Biochemist: The target is a rhodanese-related sulfurtransferase from Bacteroidota, with this sequence: MEVIKWLENWYQLHCDGDWEHSYGVKIETIDNPGWNVKIHLADTSLENLHVEYSLLEISETDWYGYSIKNGMFNAAGDPTKLLFLIDLFKGIVEENK

The starting antibody Fv is: VH: QVQLVQSGAEVKKPGASVKVSCKAFGYTFLFYDIHWVRQAPGQGLEWVGWINPYAGKTNYAQKFQGRVTMTRDTSISTAYMELSRLRSDDTAVYYCARQYIVSRYQRTLAYWGQGTMVTVSS VL: DIQMTQSPSSVSASVGDRVTIACRASQSISSVLNWYQQRPGKAPQLLIYAASNLRSGVPSRFSGSGSGTDFTLTINSLQPEDFATYYCQQGYSESLTFGGGTKLEIK

Here is the predicted structure of the unmutated complex.
Amino acid sequence: MEVIKWLENWYQLHCDGDWEHSYGVKIETIDNPGWNVKIHLADTSLENLHVEYSLLEISETDWYGYSIKNGMFNAAGDPTKLLFLIDLFKGIVEENK
Amino acid sequence: QVQLVQSGAEVKKPGASVKVSCKAFGYTFLFYDIHWVRQAPGQGLEWVGWINPYAGKTNYAQKFQGRVTMTRDTSISTAYMELSRLRSDDTAVYYCARQYIVSRYQRTLAYWGQGTMVTVSS
Amino acid sequence: DIQMTQSPSSVSASVGDRVTIACRASQSISSVLNWYQQRPGKAPQLLIYAASNLRSGVPSRFSGSGSGTDFTLTINSLQPEDFATYYCQQGYSESLTFGGGTKLEIK
Repeated sequence: MEVIKWLENWYQLHCDGDWEHSYGVKIETIDNPGWNVKIHLADTSLENLHVEYSLLEISETDWYGYSIKNGMFNAAGDPTKLLFLIDLFKGIVEENK
Repeated sequence: QVQLVQSGAEVKKPGASVKVSCKAFGYTFLFYDIHWVRQAPGQGLEWVGWINPYAGKTNYAQKFQGRVTMTRDTSISTAYMELSRLRSDDTAVYYCARQYIVSRYQRTLAYWGQGTMVTVSS
Repeated sequence: DIQMTQSPSSVSASVGDRVTIACRASQSISSVLNWYQQRPGKAPQLLIYAASNLRSGVPSRFSGSGSGTDFTLTINSLQPEDFATYYCQQGYSESLTFGGGTKLEIK
């Protein structure tokens, strides 16, 4: 998966012997059902980015939402959205280089 | 490379409708609102509205309410703006533009299409 | 709607000059103010977002400042390619508005 490899590389670039011991990437299922993707942005170029939470919902089975605040990218989506949410993060990173 | 490519110039008579397309390349179409902005000859920029391509939600400038319809086809990464009941003062270049950072309070137009000239004449 | 008032409507200046363009909002827009450059016959291009942040690739002679209702764009040491029309735009509201534009002409 191209976007998973991108995320691997992003994580590797931020491993400096210190960051990865306090921060990182968390991907888990949630009871909606769905996925939650949390990525710490502390000491990254995105640390001070602020995006208010928004939910975009077509139906109970077709939805996603995210926010960026307090140095955290936090996204959720329905069970089909895992790669979609990672691709969203990639897009944000690439626009804020 | 992010790129927005618009349909070609249109000549219309008063009372007709025009539909302008904006095809997106180089990014995930669903993530970013598409705005439409027009510029009459020799005049400034005028915001027409935006569409969210994921859910299809729209927001139109009050001036255009009831005459403009914005749609999209996610299968071909294309946004559309249709303006009806055209009059001579609708003659303008119509631009599509993509937001830079998605936020309800931080709407910045980072990437612009080349523009589509719409001429309305009797 | 939030009205954006730009001044002056035009400026005549020489290469090497410093130019300041003002933009005033009818209500506070925090720092959510963008600046665009438009050369004749071309689409607008984003220069500055969130009042003071230069877009990647924009020369450092451009700078923006302000918050609330009063904003400025400053161009230090004008170059021949800077003669264009400049627009401010508030992105604070869901309904965007642009200033009337400032045409920067060679003296």

Structural biologist: Everything said here about structures and binding comes from computed predictions rather than measurements.

Biochemist: Numbering each chain sequentially, the first round puts serine in place of VH Ala55, which grazes target Ile58. How would binding shift?

Structural biologist: It would likely weaken, so the start remains our reference, the best design so far. The variant has no reliable pose, leaving the cause unclear.

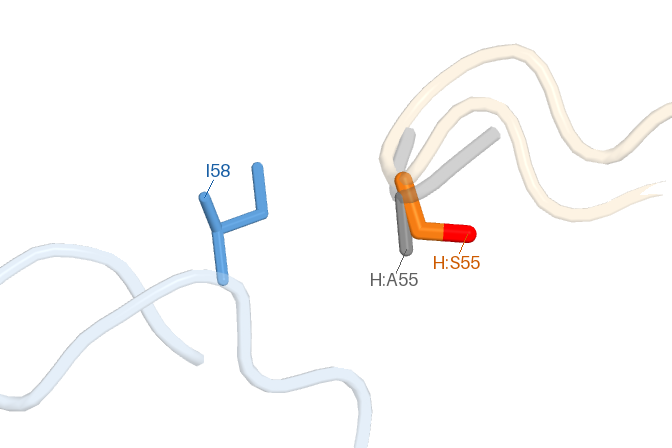
Serine in place of VH Ala55 near Ile58, with the old side chain gray, the new orange and the target blue. Only one of the repeated predictions is pictured each time, with dashes for its possible hydrogen bonds; some don't hold up in repeat predictions, and the text doesn't count them.

Biochemist: VH Phe31 rests against target Phe84, Asp87 and Leu88. Does asparagine in its place gain or lose affinity?

Structural biologist: It loses a great deal of predicted affinity. Its pose is uncertain, but a polar amide presumably suits that largely oily patch poorly.

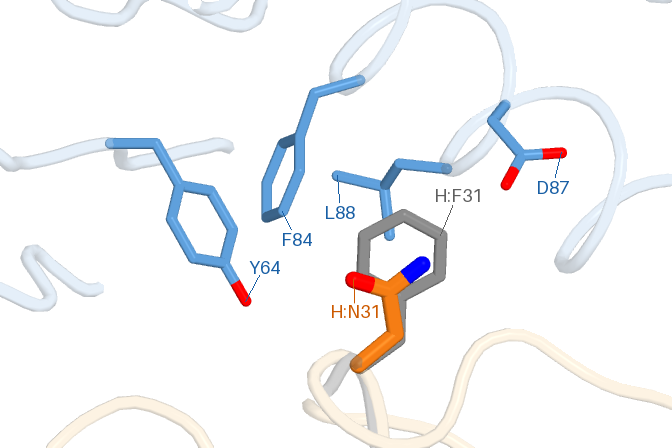
Asparagine in place of VH Phe31, overlaid on the earlier pose, with target Tyr64, Phe84, Asp87 and Leu88.

Biochemist: VH Tyr54 nestles among target Leu56, Ile58, Tyr64, Lys81 and Phe84, hydrogen bonding to Asp62, Lys81 and the Trp63 backbone. What happens with phenylalanine there?

Structural biologist: Binding likely goes down. No dependable pose emerges, though losing the hydrogen-bonding hydroxyl is a plausible cause.

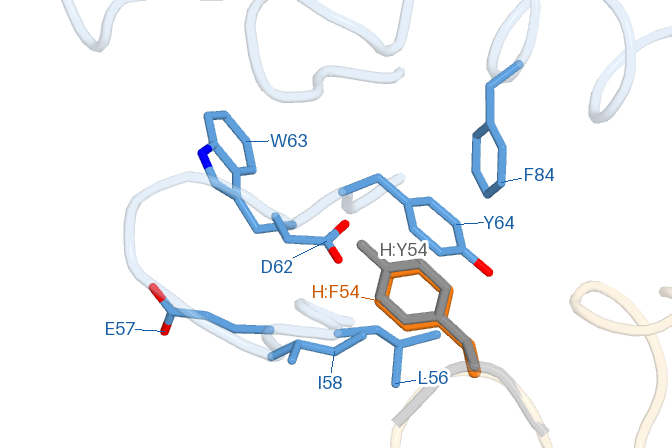
Phenylalanine in place of VH Tyr54, near target Asp62, Trp63 and Tyr64.

Biochemist: Does glycine in place of VH Phe31, the ring against target Phe84 and Leu88, raise, lower or preserve binding?

Structural biologist: It is predicted to lower it, though less than asparagine does. The placement is unresolved, but glycine has no side chain to cover the patch.

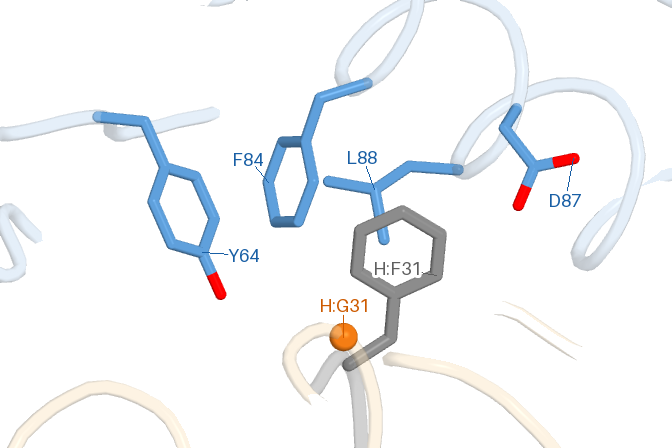
Glycine in place of VH Phe31, near target Phe84, Asp87 and Leu88.

Biochemist: VH Arg104 makes no lasting target contact. How does serine in its place compare with the reference?

Structural biologist: It outperforms it in the predictions and becomes the new reference. Its backbone hydrogen bonds to that of target His50, so perhaps a smaller side chain lets the CDR-H3 loop settle closer.

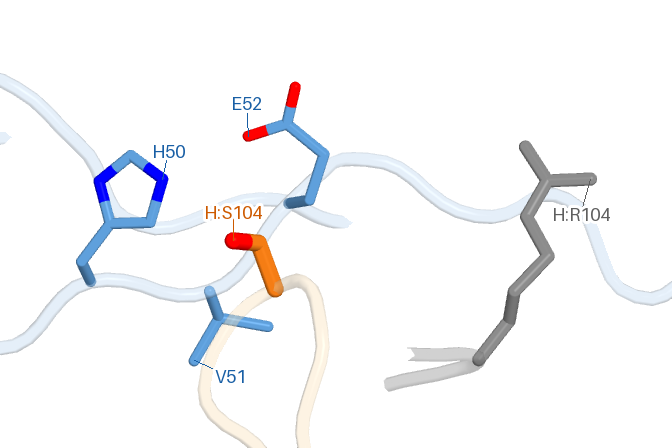
Serine in place of VH Arg104, with the old binder overlaid on the new pose near target His50, Val51 and Glu52.

Biochemist: VH Val102 now only brushes target His50 and Val51. Is proline in its place an improvement or a regression?

Structural biologist: A predicted improvement, and it is carried forward. Proline lies against target Tyr66 and restores a backbone hydrogen bond to it seen in the starting design. VH Tyr100 and Tyr111 gain contact with target Glu95, while VH Ile101 leaves target Ile92. Proline's rigid ring may hold the loop in a suitable shape.

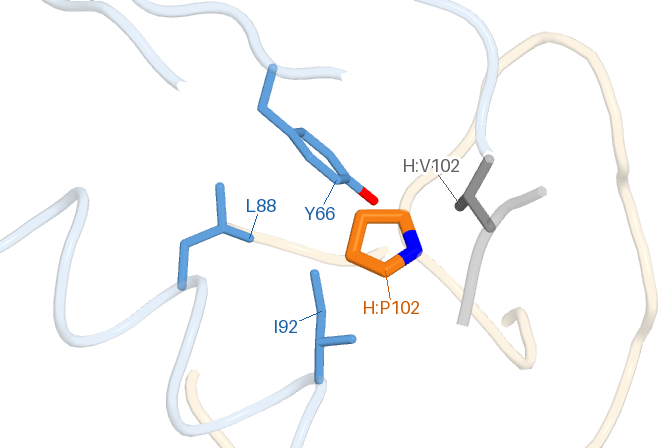
Proline in place of VH Val102, with the old binder overlaid on the new pose near target Tyr66, Leu88 and Ile92.

Biochemist: How would binding shift with isoleucine in place of VH Tyr54, which still bonds to target Asp62, Trp63 and Lys81?

Structural biologist: It would probably weaken sharply. Without a trustworthy pose, I can only infer that a branched hydrocarbon replaces neither the flat ring nor its hydroxyl.

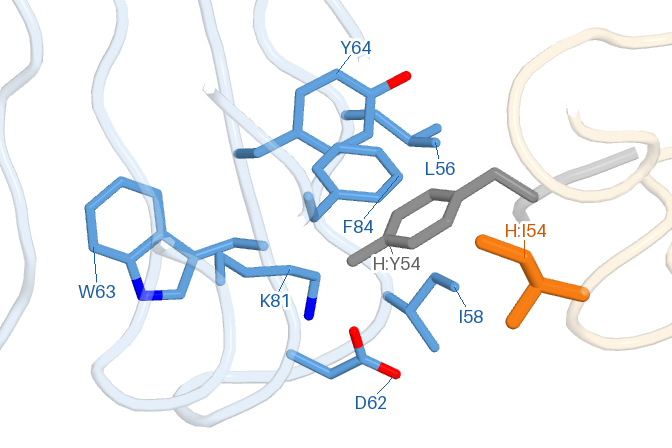
Isoleucine in place of VH Tyr54, near target Leu56, Asp62 and Lys81.

Biochemist: VH Gln106 skims target His50, Val51 and Glu52. Does asparagine in its place gain or lose affinity?

Structural biologist: Neither; predicted affinity is about the same, and glutamine stays. The shorter amide just reaches target His50, suggesting that these glancing contacts matter little.

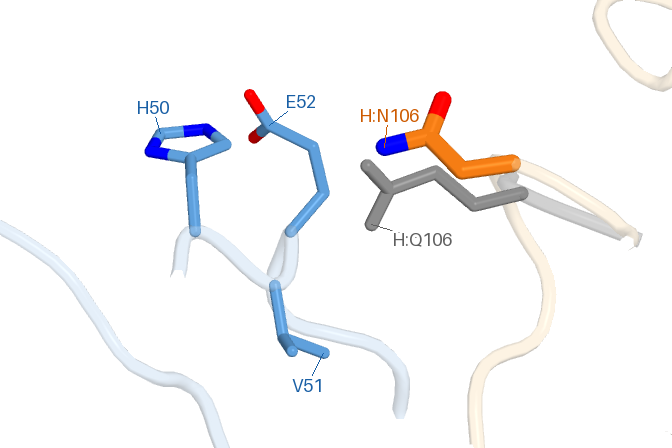
Asparagine in place of VH Gln106, near target His50, Val51 and Glu52.

Biochemist: VH Tyr105 leans on target Glu52. What happens with glutamate in its place?

Structural biologist: Binding likely goes up, and this mutation joins the reference. The glutamate has no persistent target partner, so the contacts do not explain the gain.

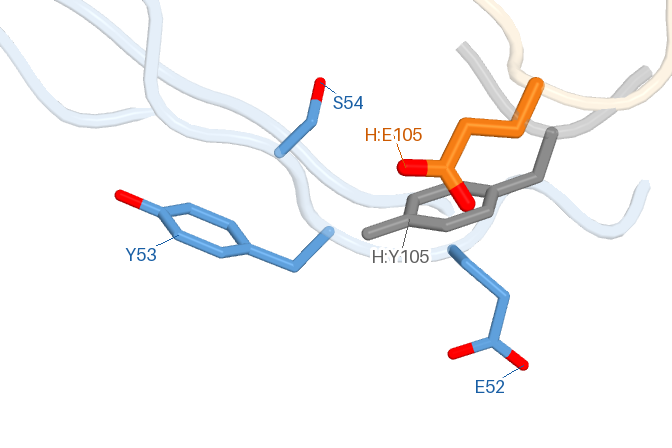
Glutamate in place of VH Tyr105, near target Glu52, Tyr53 and Ser54.

Biochemist: VH Tyr54 keeps its pocket and now also bonds to the backbone of target Asp62. Does methionine there raise, lower or preserve binding?

Structural biologist: It lowers predicted binding greatly. No convincing pose results; a flexible thioether probably cannot reproduce the ring's fit or the hydroxyl's bonds.

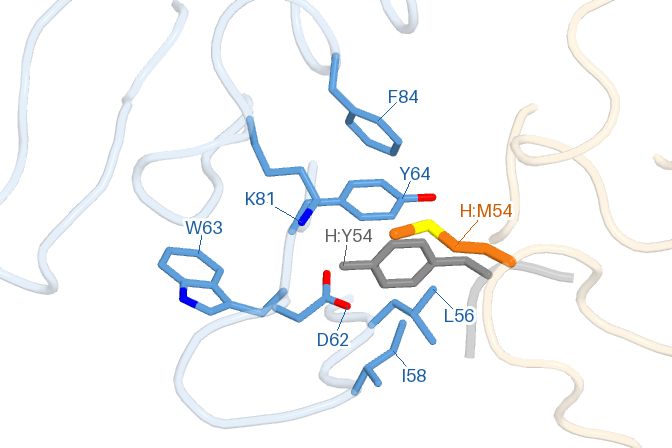
Methionine in place of VH Tyr54, near target Ile58, Asp62 and Phe84.

Biochemist: How does lysine in place of VH Tyr54, the partner of target Asp62 and Lys81, compare with the reference?

Structural biologist: It is expected to fall far short. The lysine touches target Leu56, Ile58 and Phe84 and forms a salt bridge with Asp62, while VH Ala55 settles against target Ile58. Repulsion from nearby target Lys81 and the loss of tyrosine's hydrogen bonds probably outweigh that bridge.

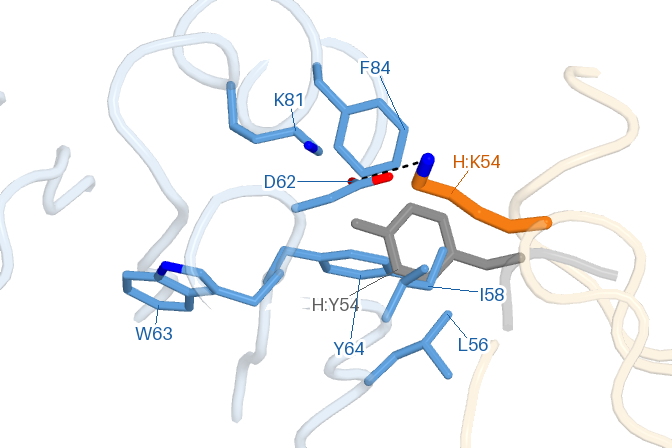
Lysine in place of VH Tyr54, near target Asp62, Lys81 and Phe84.

Biochemist: On the current reference, is phenylalanine in place of VH Tyr54, with those same partners, an improvement or a regression?

Structural biologist: A large predicted regression. This time the ring is placed among all the same neighbours, but the hydrogen bonds to target Asp62, Trp63 and Lys81 vanish. CDR-H3 also trades contacts with target Val51 and Leu88 for His50 and Glu52. Since only the hydroxyl is removed, its bonds appear central.

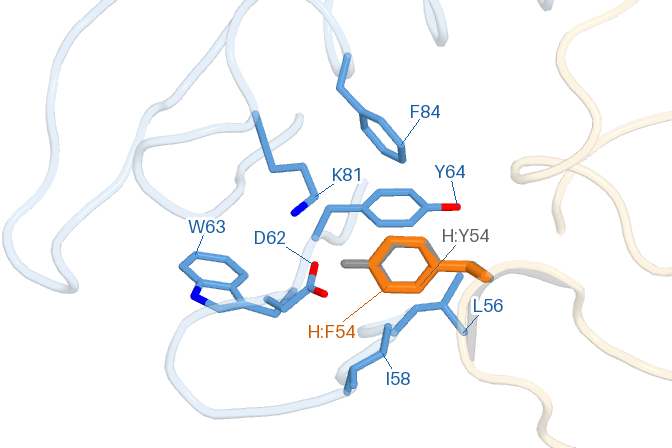
Phenylalanine in place of VH Tyr54, near target Asp62, Trp63 and Lys81.

Biochemist: VH Ser104 now only grazes target Val51. How would binding shift with asparagine in its place?

Structural biologist: It would probably hardly shift, so serine stays. Asparagine brushes target Ser54. VH Tyr100 and Glu105 gain bonds to the backbones of target Glu95 and Glu52, perhaps offsetting the loop's lost packing against target Val51 and Leu88.

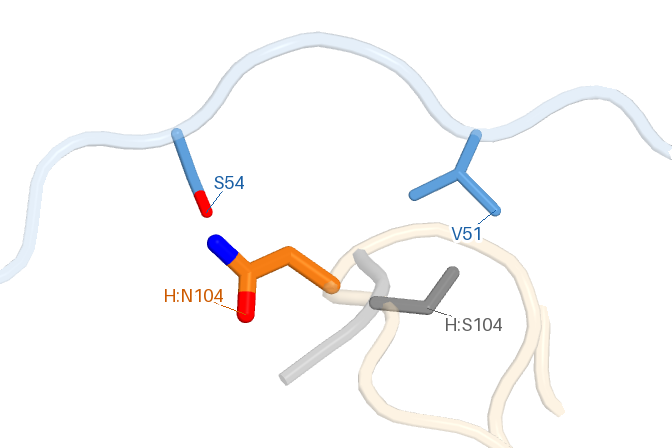
Asparagine in place of VH Ser104, near target Val51 and Ser54.

Biochemist: VH Leu30 lightly touches target Tyr64 and Phe84. Does isoleucine in its place gain or lose affinity?

Structural biologist: Neither; computed affinity is roughly conserved, and leucine remains. Isoleucine sits more firmly on target Phe84, but swapping such similar side chains seems to add little.

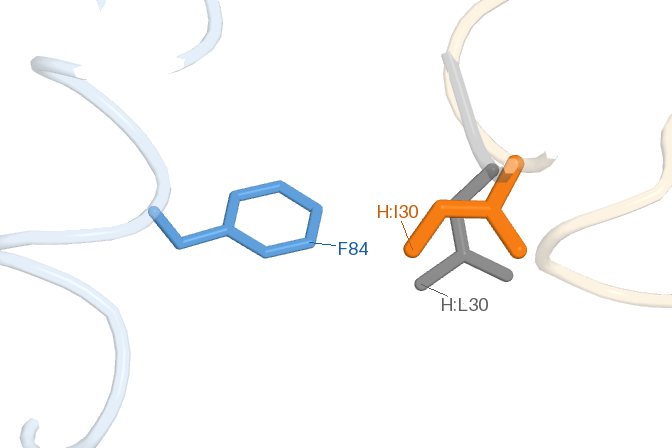
Isoleucine in place of VH Leu30, near target Phe84.

Biochemist: VH Tyr111 lies against target Glu95 and hydrogen bonds to it. What happens with phenylalanine in its place?

Structural biologist: Binding likely stays put, and tyrosine is retained. The ring keeps only faint contact with target Glu95, while VH Gln106 gains a bond to the target His50 backbone. This hydroxyl looks dispensable, possibly because VH Arg98 already pairs with that glutamate.

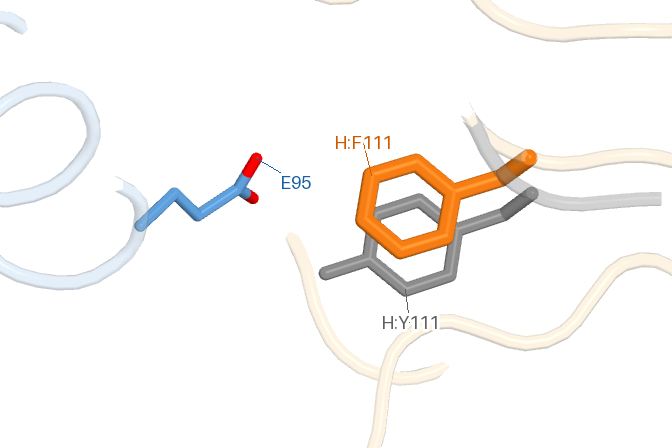
Phenylalanine in place of VH Tyr111, near target Glu95.

Biochemist: VH Phe31 still covers target Phe84, Asp87 and Leu88. Does valine there raise, lower or preserve binding?

Structural biologist: It lowers modelled binding. Valine reaches target Phe84 and Leu88 but not Asp87, and VH Tyr54 loses its packing against target Phe84, although VH Gln106 gains a bond to the target His50 backbone. Size seems to matter alongside hydrophobicity.

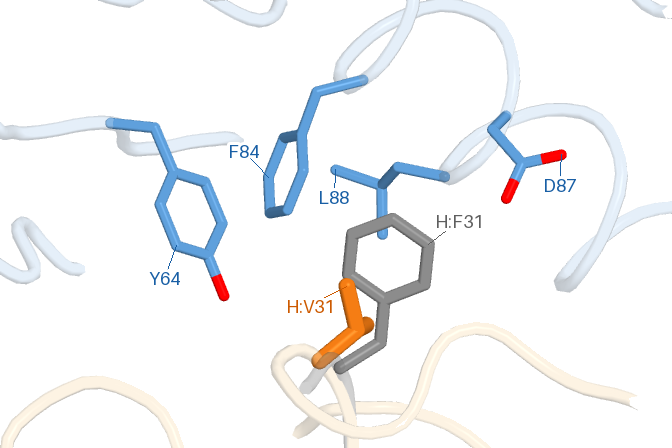
Valine in place of VH Phe31, near target Phe84, Asp87 and Leu88.

Biochemist: VH Pro102 now fits against target Tyr66, Leu88 and Ile92. How does alanine in its place compare with the reference?

Structural biologist: It falls short in predicted affinity. Alanine keeps the packing and backbone bond with target Tyr66 but loses Leu88 and Ile92. VH Tyr111 also releases target Glu95, and VH Tyr54 no longer packs against target Asp62. Proline probably supplies both nonpolar surface and loop shape.

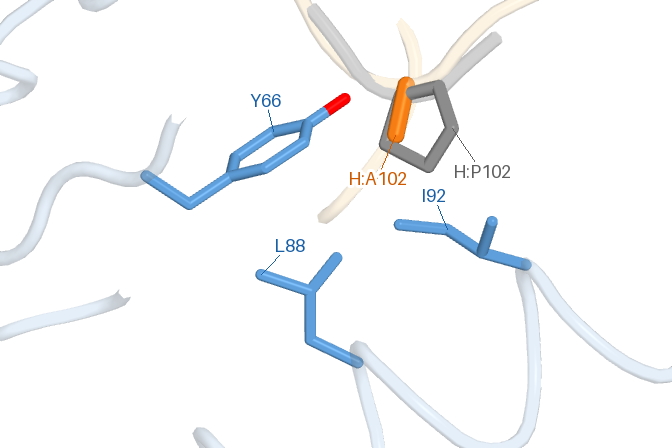
Alanine in place of VH Pro102, near target Tyr66, Leu88 and Ile92.

Biochemist: Which design comes out best overall?

Structural biologist: The one with proline in place of VH Val102, serine in place of VH Arg104 and glutamate in place of VH Tyr105. It is predicted to bind far better than the start, with a confidently modelled interface: VH: QVQLVQSGAEVKKPGASVKVSCKAFGYTFLFYDIHWVRQAPGQGLEWVGWINPYAGKTNYAQKFQGRVTMTRDTSISTAYMELSRLRSDDTAVYYCARQYIPSSEQRTLAYWGQGTMVTVSS VL: DIQMTQSPSSVSASVGDRVTIACRASQSISSVLNWYQQRPGKAPQLLIYAASNLRSGVPSRFSGSGSGTDFTLTINSLQPEDFATYYCQQGYSESLTFGGGTKLEIK

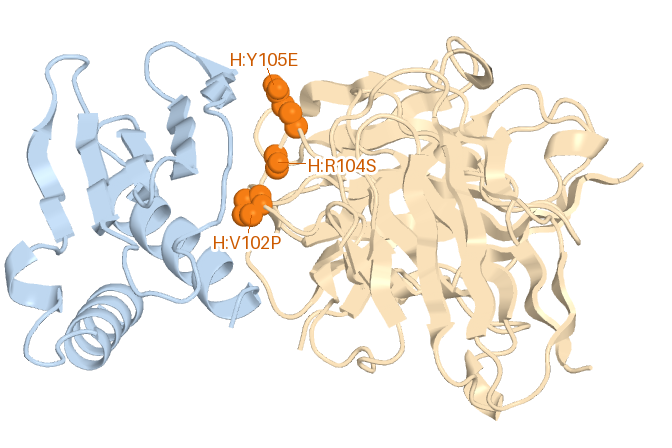
The final complex, with the target pale blue, the binder pale orange and the side chains that differ from the start as orange spheres.

Biochemist: What does this target want from a binder?

Structural biologist: The predictions favor tyrosine at VH 54, its ring among target Leu56, Ile58, Tyr64 and Phe84, with hydrogen bonds to Asp62, Trp63 and Lys81. They favor a large aromatic residue at VH 31 over target Phe84 and Leu88, and proline at VH 102 against target Tyr66, Leu88 and Ile92.

Around these, VH Thr28 bonds to target Asp87, VH Ile101 meets target Val51, and VH Arg98, Tyr100 and Tyr111 gather at target Glu95. Of that group only Tyr111 is varied, and phenylalanine serves about as well. Serine or asparagine suits VH 104, glutamate is preferred to tyrosine at VH 105, and VH 30 and 106 tolerate the conservative swaps tried.

The predictions argue against arginine at VH 104, smaller or polar residues at VH 31, valine or alanine at VH 102, and above all giving up the tyrosine at VH 54, even just its hydroxyl.